Designing a minibinder against single-stranded DNA-binding protein

The target is single-stranded DNA-binding protein from Pseudomonadota.

Target sequence: MASINTFTIVGNVTKDVELRYTPSGTPSVTFTVAVDNVYFDRDGKKHEETDFIPVTTYGKQAENDAKFLKKGSTVAVMGRIRSWYKQAERKGGFNFEAERVQYLGRPSGNRAGGDAGQQQQGPGNAEHDDWMRDYDSTEQAGQGRR

Starting binder sequence: GEITSVKMRYKQGPPDRPYSKLAMKLYDENGKEYLVMLENDGDRMKLVYRDDDEVIEFDGIMSDEEKEKAYQQMNELLDTADLDAWKAYLRSLN

Predicted structure:
């Protein structure tokens, strides 16, 4: 069975990256990728939402990320998820550890490309439905329990 | 059935708020759909298993030891896709 502990995202880096070091001296970078999701409801109305995924890289990859990533860079990231809990801080969460980062483009500027370079991509994915809204951690203002 | 695909949603609070949520929608080879979730909001934890036939939820306060176990169980699920183990764990919390 292929492992389900894998993620692949494509999106834009939200801030300039900063190189840091673990206590053992290993280079480390954490950067946030904005991933846009577009879907159409049953009336054909367009909906957009953005997920913000914190990605951590280590070692040589982190050094490269610090050199090449800027706010706005488009990246593809593949890796795995690890949940963690720190008892001293009574805090838990999830870490998105990159195994691969592919640099797909520079921060968008005013450099309008030719017609082909500015073409947008396939249509939005209407199959991304809203079943996850029931679990968005909010007390719903309307009907959400059924 | 054997899990063949996964979609994930992730949310995180600001750096000074202890909030995070990972939700997964899984599909097996027969097309059956499963939803699993772990949400942390301070000491309050919400854990979910859902398929067409049943919903198993825990929503309440956990001790440090219980929270550590919950995150360990999520890692086991991520590593193995063993939904029966996840369900058994959630039932043990009732």
């Amino acid at each position: 069975m292929a492992s389900i502990n894998t993620f692949t995202i494509v999106g834009n880096v939200t801030k300039d990256v900063e190189l840091r070091y673990t206590p053992s001296g290993t280079p480390s970078v954490t950067f946030t990728v904005a991933v846009d999701n577009v879907y159409f409801d049953r009336d054909g109305k367009k909906h957009e939402e953005t997920d913000f995924i914190p990605v951590t890289t280590y070692g040589k990859q982190a050094e490269n990320d610090a050199k090449f990533l800027k706010k706005g860079s488009t990246v593809a990231v593949m890796g795995r998820i690890r949940s963690w809990y720190k008892q001293a801080e009574r805090k838990g969460g999830f870490n998105f550890e990159a195994e691969r980062v592919q640099y797909l483009g520079r921060p968008s500027g005013n450099r309008a490309g030719g017609d082909a370079g500015q073409q947008q991509q396939g249509p939005g994915n209407a199959e991304h439905d809203d079943w996850m809204r029931d679990y968005d951690s909010t007390e719903q203002a309307g009907q959400g329990r059924r | 059935g054997e899990i063949t695909s996964v979609k994930m949603r992730y949310k995180q609070g600001p750096p000074d708020r202890p909030y995070s949520k990972l939700a997964m929608k899984l599909y097996d080879e027969n097309g059956k759909e499963y939803l699993v979730m772990l949400e942390n909001d301070g000491d309050r934890m919400k854990l979910v298993y859902r398929d067409d036939d049943e919903v198993i939820e825990f929503d309440g306060i956990m001790s440090d030891e219980e929270k550590e176990k919950a995150y360990q169980q999520m890692n086991e699920l991520l590593d193995t896709a063993d939904l029966d183990a996840w369900k058994a764990y959630l039932r043990s919390l009732n």

Every structure and effect described here is a computed prediction, with no experiment to confirm it.

1. Would you expect changing aspartate 64 to tyrosine, in the binder's first helix, to loosen its predicted hold on the target? Result: No, the modelled hold is about the same. Asp64 forms a salt bridge with target Arg90, hydrogen-bonds to target Tyr85 and touches target Gln87. Tyrosine keeps only Arg90, lying against it and making a hydrogen bond that may offset the losses. The starting design remains the running best.

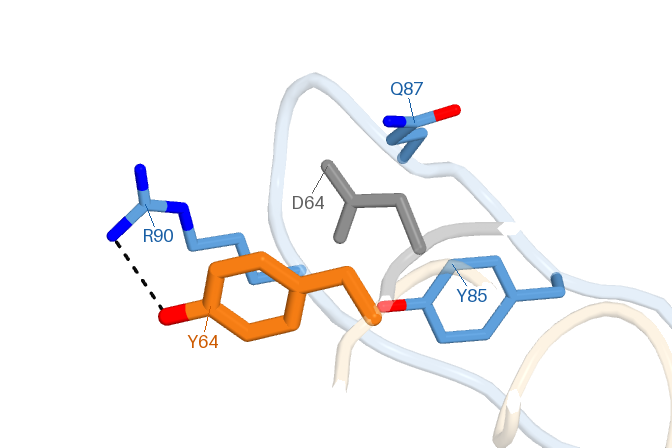
Aspartate 64 to tyrosine, with the old side chain gray, the new one orange, and target Tyr85, Gln87 and Arg90 blue. These views use one predicted model apiece and draw its polar contacts as dashes; some don't hold up in repeat predictions, and the text doesn't count them.

2. True or false: changing tyrosine 10 to isoleucine, in the binder's first strand, would beat the running best in predicted binding. Result: False, the two roughly tie. Isoleucine keeps the target's Phe94 and Phe96 but trades its Ile53 and Pro54 for Ile81, while binder Gln12 gains a hydrogen bond to the target's Phe94 backbone. One set of nonpolar contacts seems to replace another. Tyr10 stays.

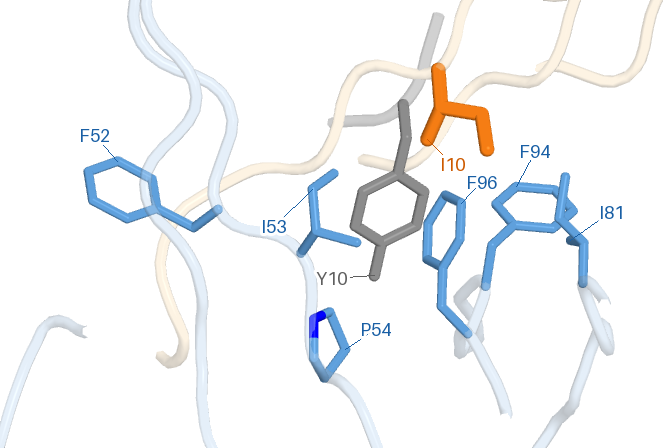
Tyrosine 10 to isoleucine, near target Ile53, Pro54, Ile81, Phe94 and Phe96.

3. Does changing lysine 11 to asparagine, in the binder's first strand, affect predicted binding? Result: It doesn't appear to. Lys11 only grazes target Asp51 and Asp136, so its charge probably contributes little, and asparagine just brushes Asp51. New contacts elsewhere, including a salt bridge from binder Arg9 to target Asp51, bring no net benefit. Lys11 stays.

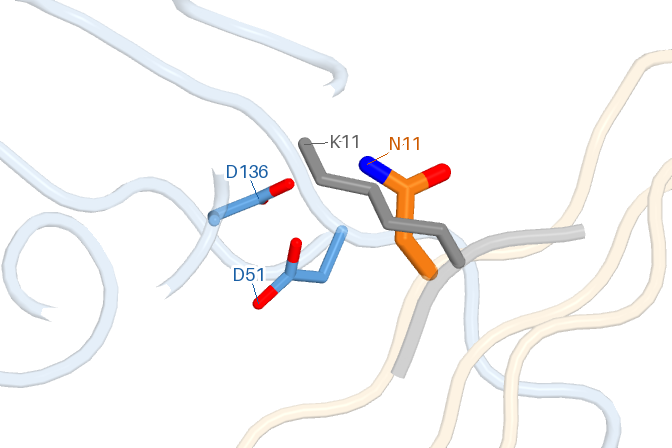
Lysine 11 to asparagine, with target Asp51 and Asp136.

4. Say we change the binder's tyrosine 10 to phenylalanine. Gain, loss, or no real change in predicted binding? Result: No real change. Either ring rests against target Ile53, Pro54, Phe94 and Phe96, which suggests that this nonpolar patch has little need of the hydroxyl group. The change is not kept.

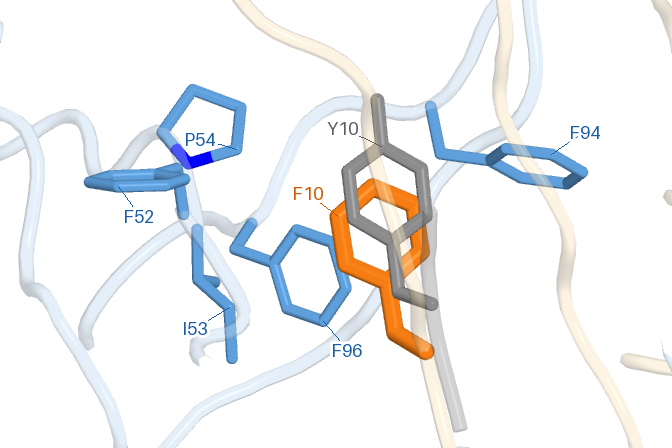
Tyrosine 10 to phenylalanine, beside target Ile53, Pro54, Phe94 and Phe96.

5. Would you expect lysine 67 to methionine, in the first helix, to loosen the binder's predicted hold? Result: No, the modelled hold tightens. Both side chains lie against target Tyr85, but lysine also puts a positive charge near target Arg90. Methionine is similarly long and uncharged, so it probably relieves repulsion while preserving the packing. Elsewhere, the backbone of binder Met62 gains a hydrogen bond to target Arg90, and binder Arg9 pairs with target Asp51. This variant becomes the running best.

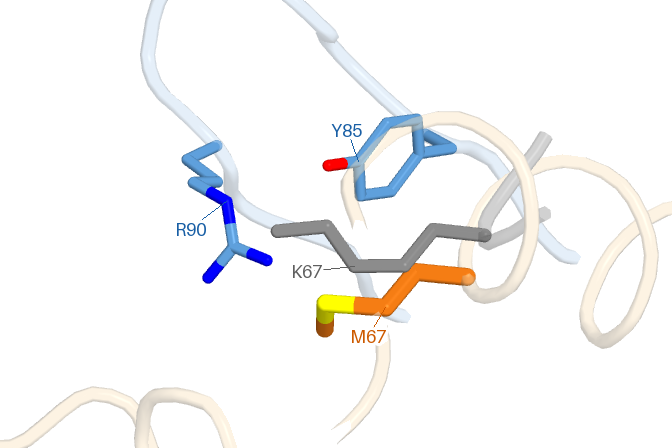
Lysine 67 to methionine, with target Tyr85 and Arg90.

6. True or false: leucine 22 to methionine, in the binder's second strand, would outperform the running best in predicted binding. Result: False, they come out about level. Leucine touches target Phe94, and the more flexible methionine also reaches target Ile81 and Phe96. The hydrogen bond from binder Met62 to target Arg90 disappears, however, perhaps cancelling any benefit. Leu22 stays.

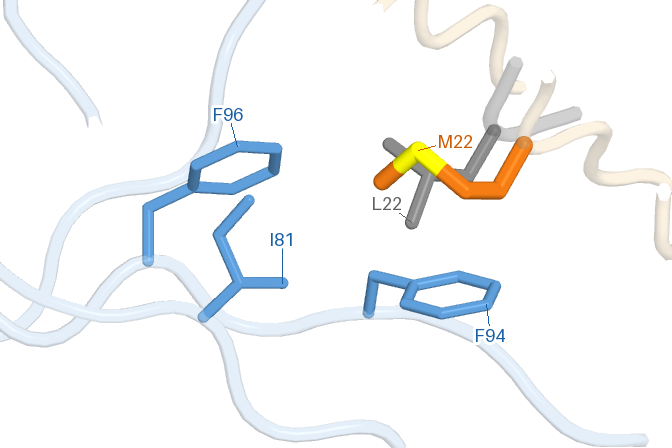
Leucine 22 to methionine, with target Ile81, Phe94 and Phe96.

7. With Met67 now in the binder, does tyrosine 10 to phenylalanine affect predicted binding? Result: It doesn't seem to. Phenylalanine again reproduces tyrosine's contacts with target Ile53, Pro54, Phe94 and Phe96, so the hydroxyl looks dispensable in this background too. The running best keeps Tyr10.

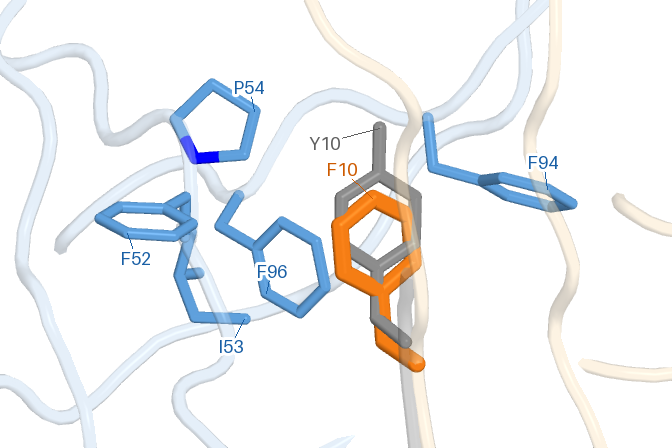
Tyrosine 10 to phenylalanine, shown with target Phe52, Ile53, Pro54, Phe94 and Phe96.

8. Say we change the binder's aspartate 64 to phenylalanine. Gain, loss, or no real change? Result: A loss in predicted binding. The ring still touches target Gln87 and Arg90, but the salt bridge to Arg90 and the hydrogen bond to target Tyr85 vanish, as does binder Met62's bond to Arg90. Tyrosine, tolerated here earlier, can still hydrogen-bond to Arg90. A polar group therefore seems useful, although the two changes are made in different backgrounds. Asp64 stays.

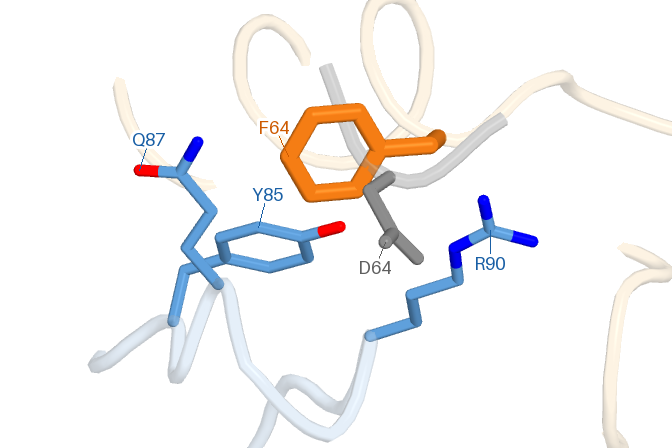
Aspartate 64 to phenylalanine, with target Tyr85, Gln87 and Arg90.

9. Would you expect serine 63 to threonine, in the binder loop before the first helix, to loosen the predicted hold? Result: No, it is essentially unchanged. Both small hydroxyl-bearing residues only skim target Arg90, and the added methyl group finds no new partner. Ser63 stays.

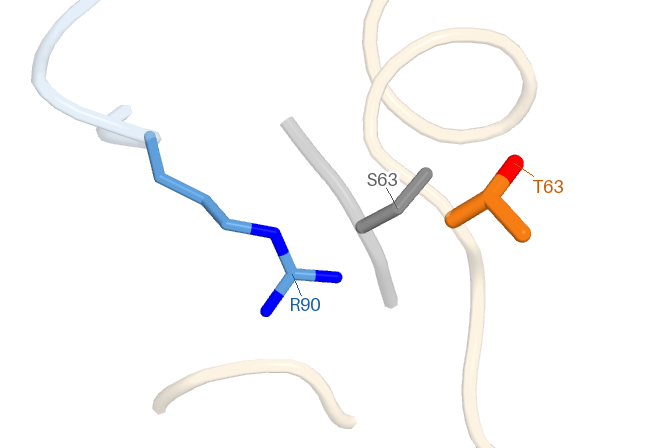
Serine 63 to threonine, near target Arg90.

10. True or false: threonine 80 to serine, at the end of the binder's first helix, would improve on the running best's predicted binding. Result: False, the two are about even. Threonine leans on target Met1, whereas serine scarcely reaches target Ala2. Either that contact matters little or a new salt bridge between binder Arg50 and target Asp134 compensates. Thr80 stays.

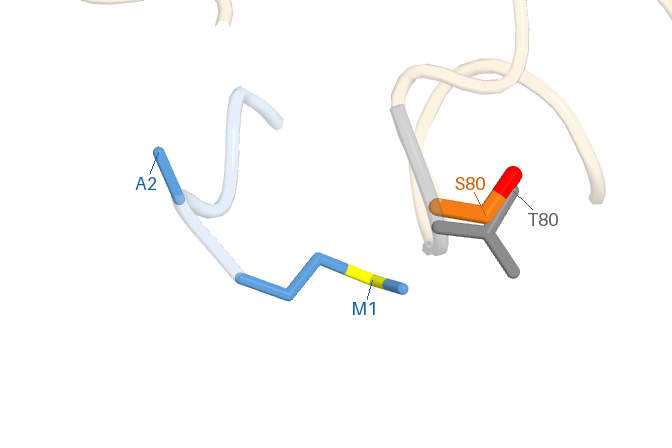
Threonine 80 to serine, with target Met1 and Ala2.

11. Does aspartate 52 to histidine, in a binder loop, affect predicted binding? Result: Apparently not. Neither residue makes lasting contact with the target, so removing the negative charge probably has little to act on. The change is set aside.

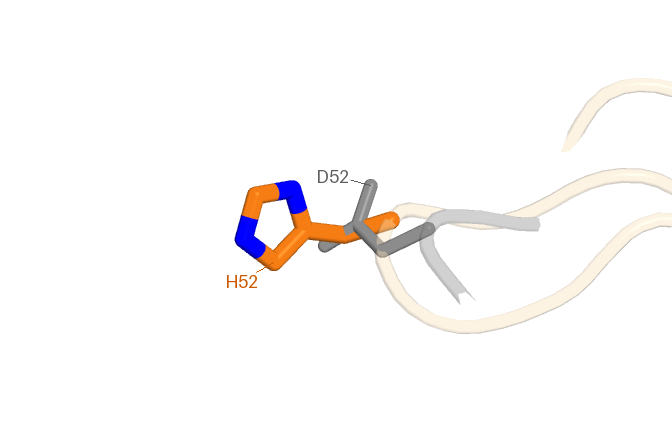
Aspartate 52 to histidine, with no target residue near enough to draw.

12. Say we change methionine 24 to glutamate in the binder's second strand. Gain, loss, or no real change? Result: A large loss in predicted binding. Met24 makes only glancing contact with target Trp131, and the variant cannot be placed reliably on the target, so contacts do not explain the drop. One possibility is that methionine supports the binder's own fold, where a buried charge would be costly. Met24 stays.

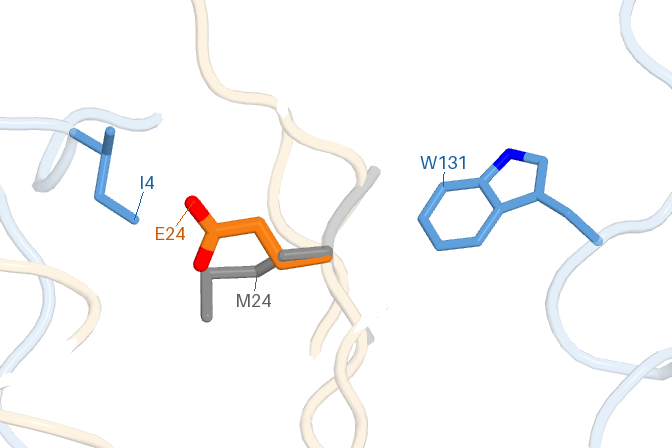
Methionine 24 to glutamate, overlaid on the earlier design's pose, with target Ile4 and Trp131.

13. Would you expect methionine 37 to threonine, in the binder's third strand, to loosen its predicted hold? Result: No, the modelled hold is much the same. The shorter threonine loses methionine's contact with target Tyr135, while binder Lys46 gains a salt bridge to target Glu139. The lost contact seems minor or replaceable. Met37 stays.

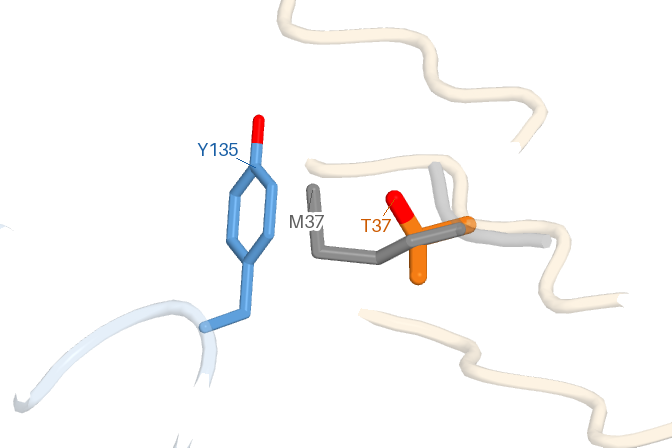
Methionine 37 to threonine, beside target Tyr135.

14. True or false: alanine 23 to leucine, in the binder's second strand, would outdo the running best in predicted binding. Result: False, they roughly tie. Alanine sits against target Trp131, whereas leucine meets target Met132 and Tyr135. The extra bulk appears to shift the packing along this target helix without improving it. Ala23 stays.

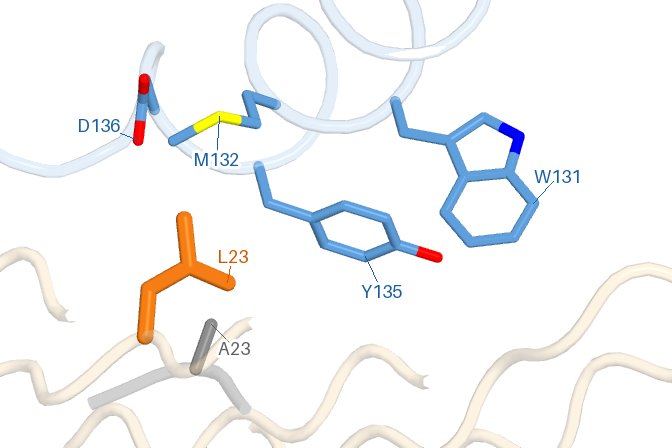
Alanine 23 to leucine, with target Trp131, Met132, Tyr135 and Asp136.

15. Does changing the binder's methionine 37 to valine affect predicted binding? Result: It doesn't appear to. Valine, a branched residue well suited to strands, preserves the contact with target Tyr135. Since threonine loses that contact and also ties, this position probably contributes little. The running best is unchanged.

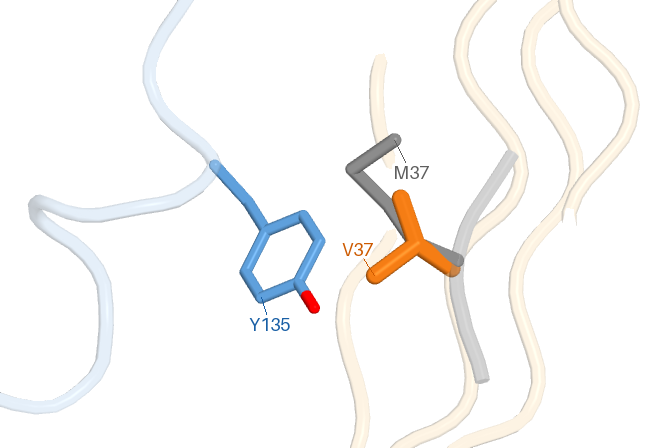
Methionine 37 to valine, beside target Tyr135.

16. Say we change asparagine 40 to glutamine in the binder's third strand. Gain, loss, or no real change? Result: A gain in predicted binding. Asparagine has no stable partner on the target, but glutamine hydrogen-bonds to the backbone of target Arg90 and Gly92. Its extra methylene group probably brings the amide within reach. Binder Pro18 also settles against target Lys91, although binder Met37 and Thr80 lose their contacts. Gln40 joins Met67 in the running best.

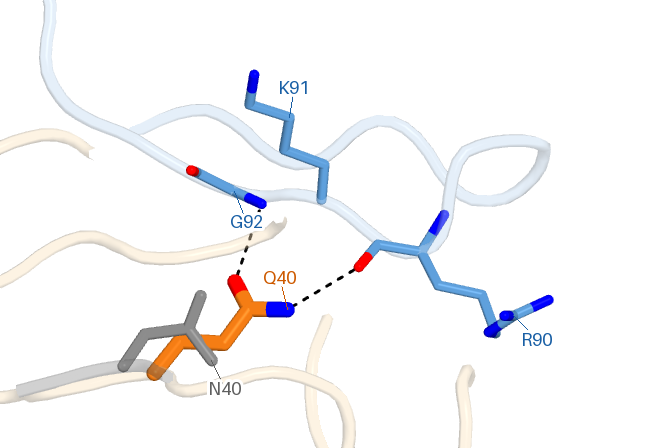
Asparagine 40 to glutamine, with target Arg90, Lys91 and Gly92.

17. Would you expect lysine 7 to isoleucine, in the binder's first strand, to loosen its predicted hold? Result: Yes, the modelled hold loosens. Both residues merely brush target Trp131, and the variant even adds contacts elsewhere, including a salt bridge from binder Lys11 to target Asp136. The contacts do not account for this result. Lys7 stays.

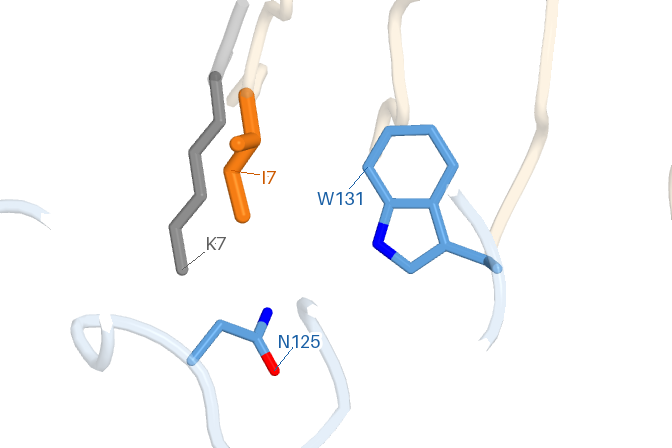
Lysine 7 to isoleucine, with target Asn125 and Trp131.

18. True or false: asparagine 75 to glutamine, in the binder's first helix, would outperform the running best in predicted binding. Result: True, it is predicted to bind better. Asparagine touches target Ser83 and hydrogen-bonds to its backbone. Glutamine keeps these contacts and adds hydrogen bonds to the Ser83 side chain and the backbone of target Ile81, so longer reach again seems to help. Binder Tyr10 also gains a hydrogen bond to the target's Phe94 backbone. Gln75 is carried forward.

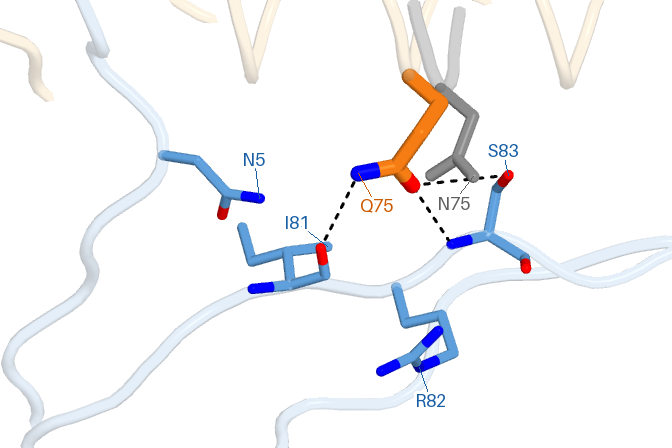
Asparagine 75 to glutamine, with target Asn5, Ile81, Arg82 and Ser83.

The best design overall combines lysine 67 to methionine, asparagine 40 to glutamine and asparagine 75 to glutamine. Its predicted binding is far better than that of the starting design, and its interface is modelled with confidence.

Final binder sequence: GEITSVKMRYKQGPPDRPYSKLAMKLYDENGKEYLVMLEQDGDRMKLVYRDDDEVIEFDGIMSDEEMEKAYQQMQELLDTADLDAWKAYLRSLN

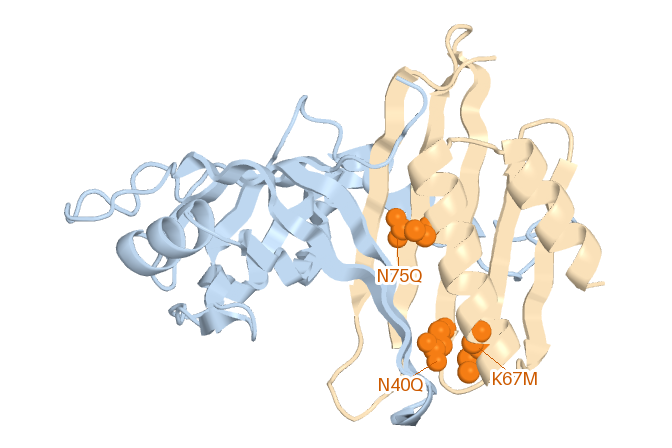
The whole final complex, with the target pale blue, the binder pale orange and the side chains that differ from the start as orange spheres.

What does this target want from a binder? Along the target's stretch from Ile81 to Gly92, the predictions favor polar side chains long enough to reach the backbone, as glutamine is at binder positions 40 and 75. Near target Tyr85 and Arg90, they favor uncharged methionine at binder position 67 and a hydrogen-bonding residue such as aspartate at 64. Binder Asp43, Glu68 and Tyr71 also engage this region, though no variant tests them.

The modelled nonpolar contacts center on target Phe94 and its neighbors, met by binder positions 10 and 22. Tyrosine, phenylalanine and isoleucine serve about equally at 10, as do leucine and methionine at 22. Binder Ile3, Val6 and Leu78, all untested, meet the target around Ile4 and Asn5. The target helix bearing Trp131 and Tyr135 lies against the binder's strands and tolerates each change tried at binder positions 23 and 37.

The predictions disfavor a positive charge at binder position 67, a purely nonpolar ring at 64, glutamate at 24 and isoleucine at 7, even though the last two positions hardly meet the target. Added contacts alone do not reliably improve predicted binding. The favored changes are modest ones that appear to remove a repulsion or extend a polar group to a partner on the target.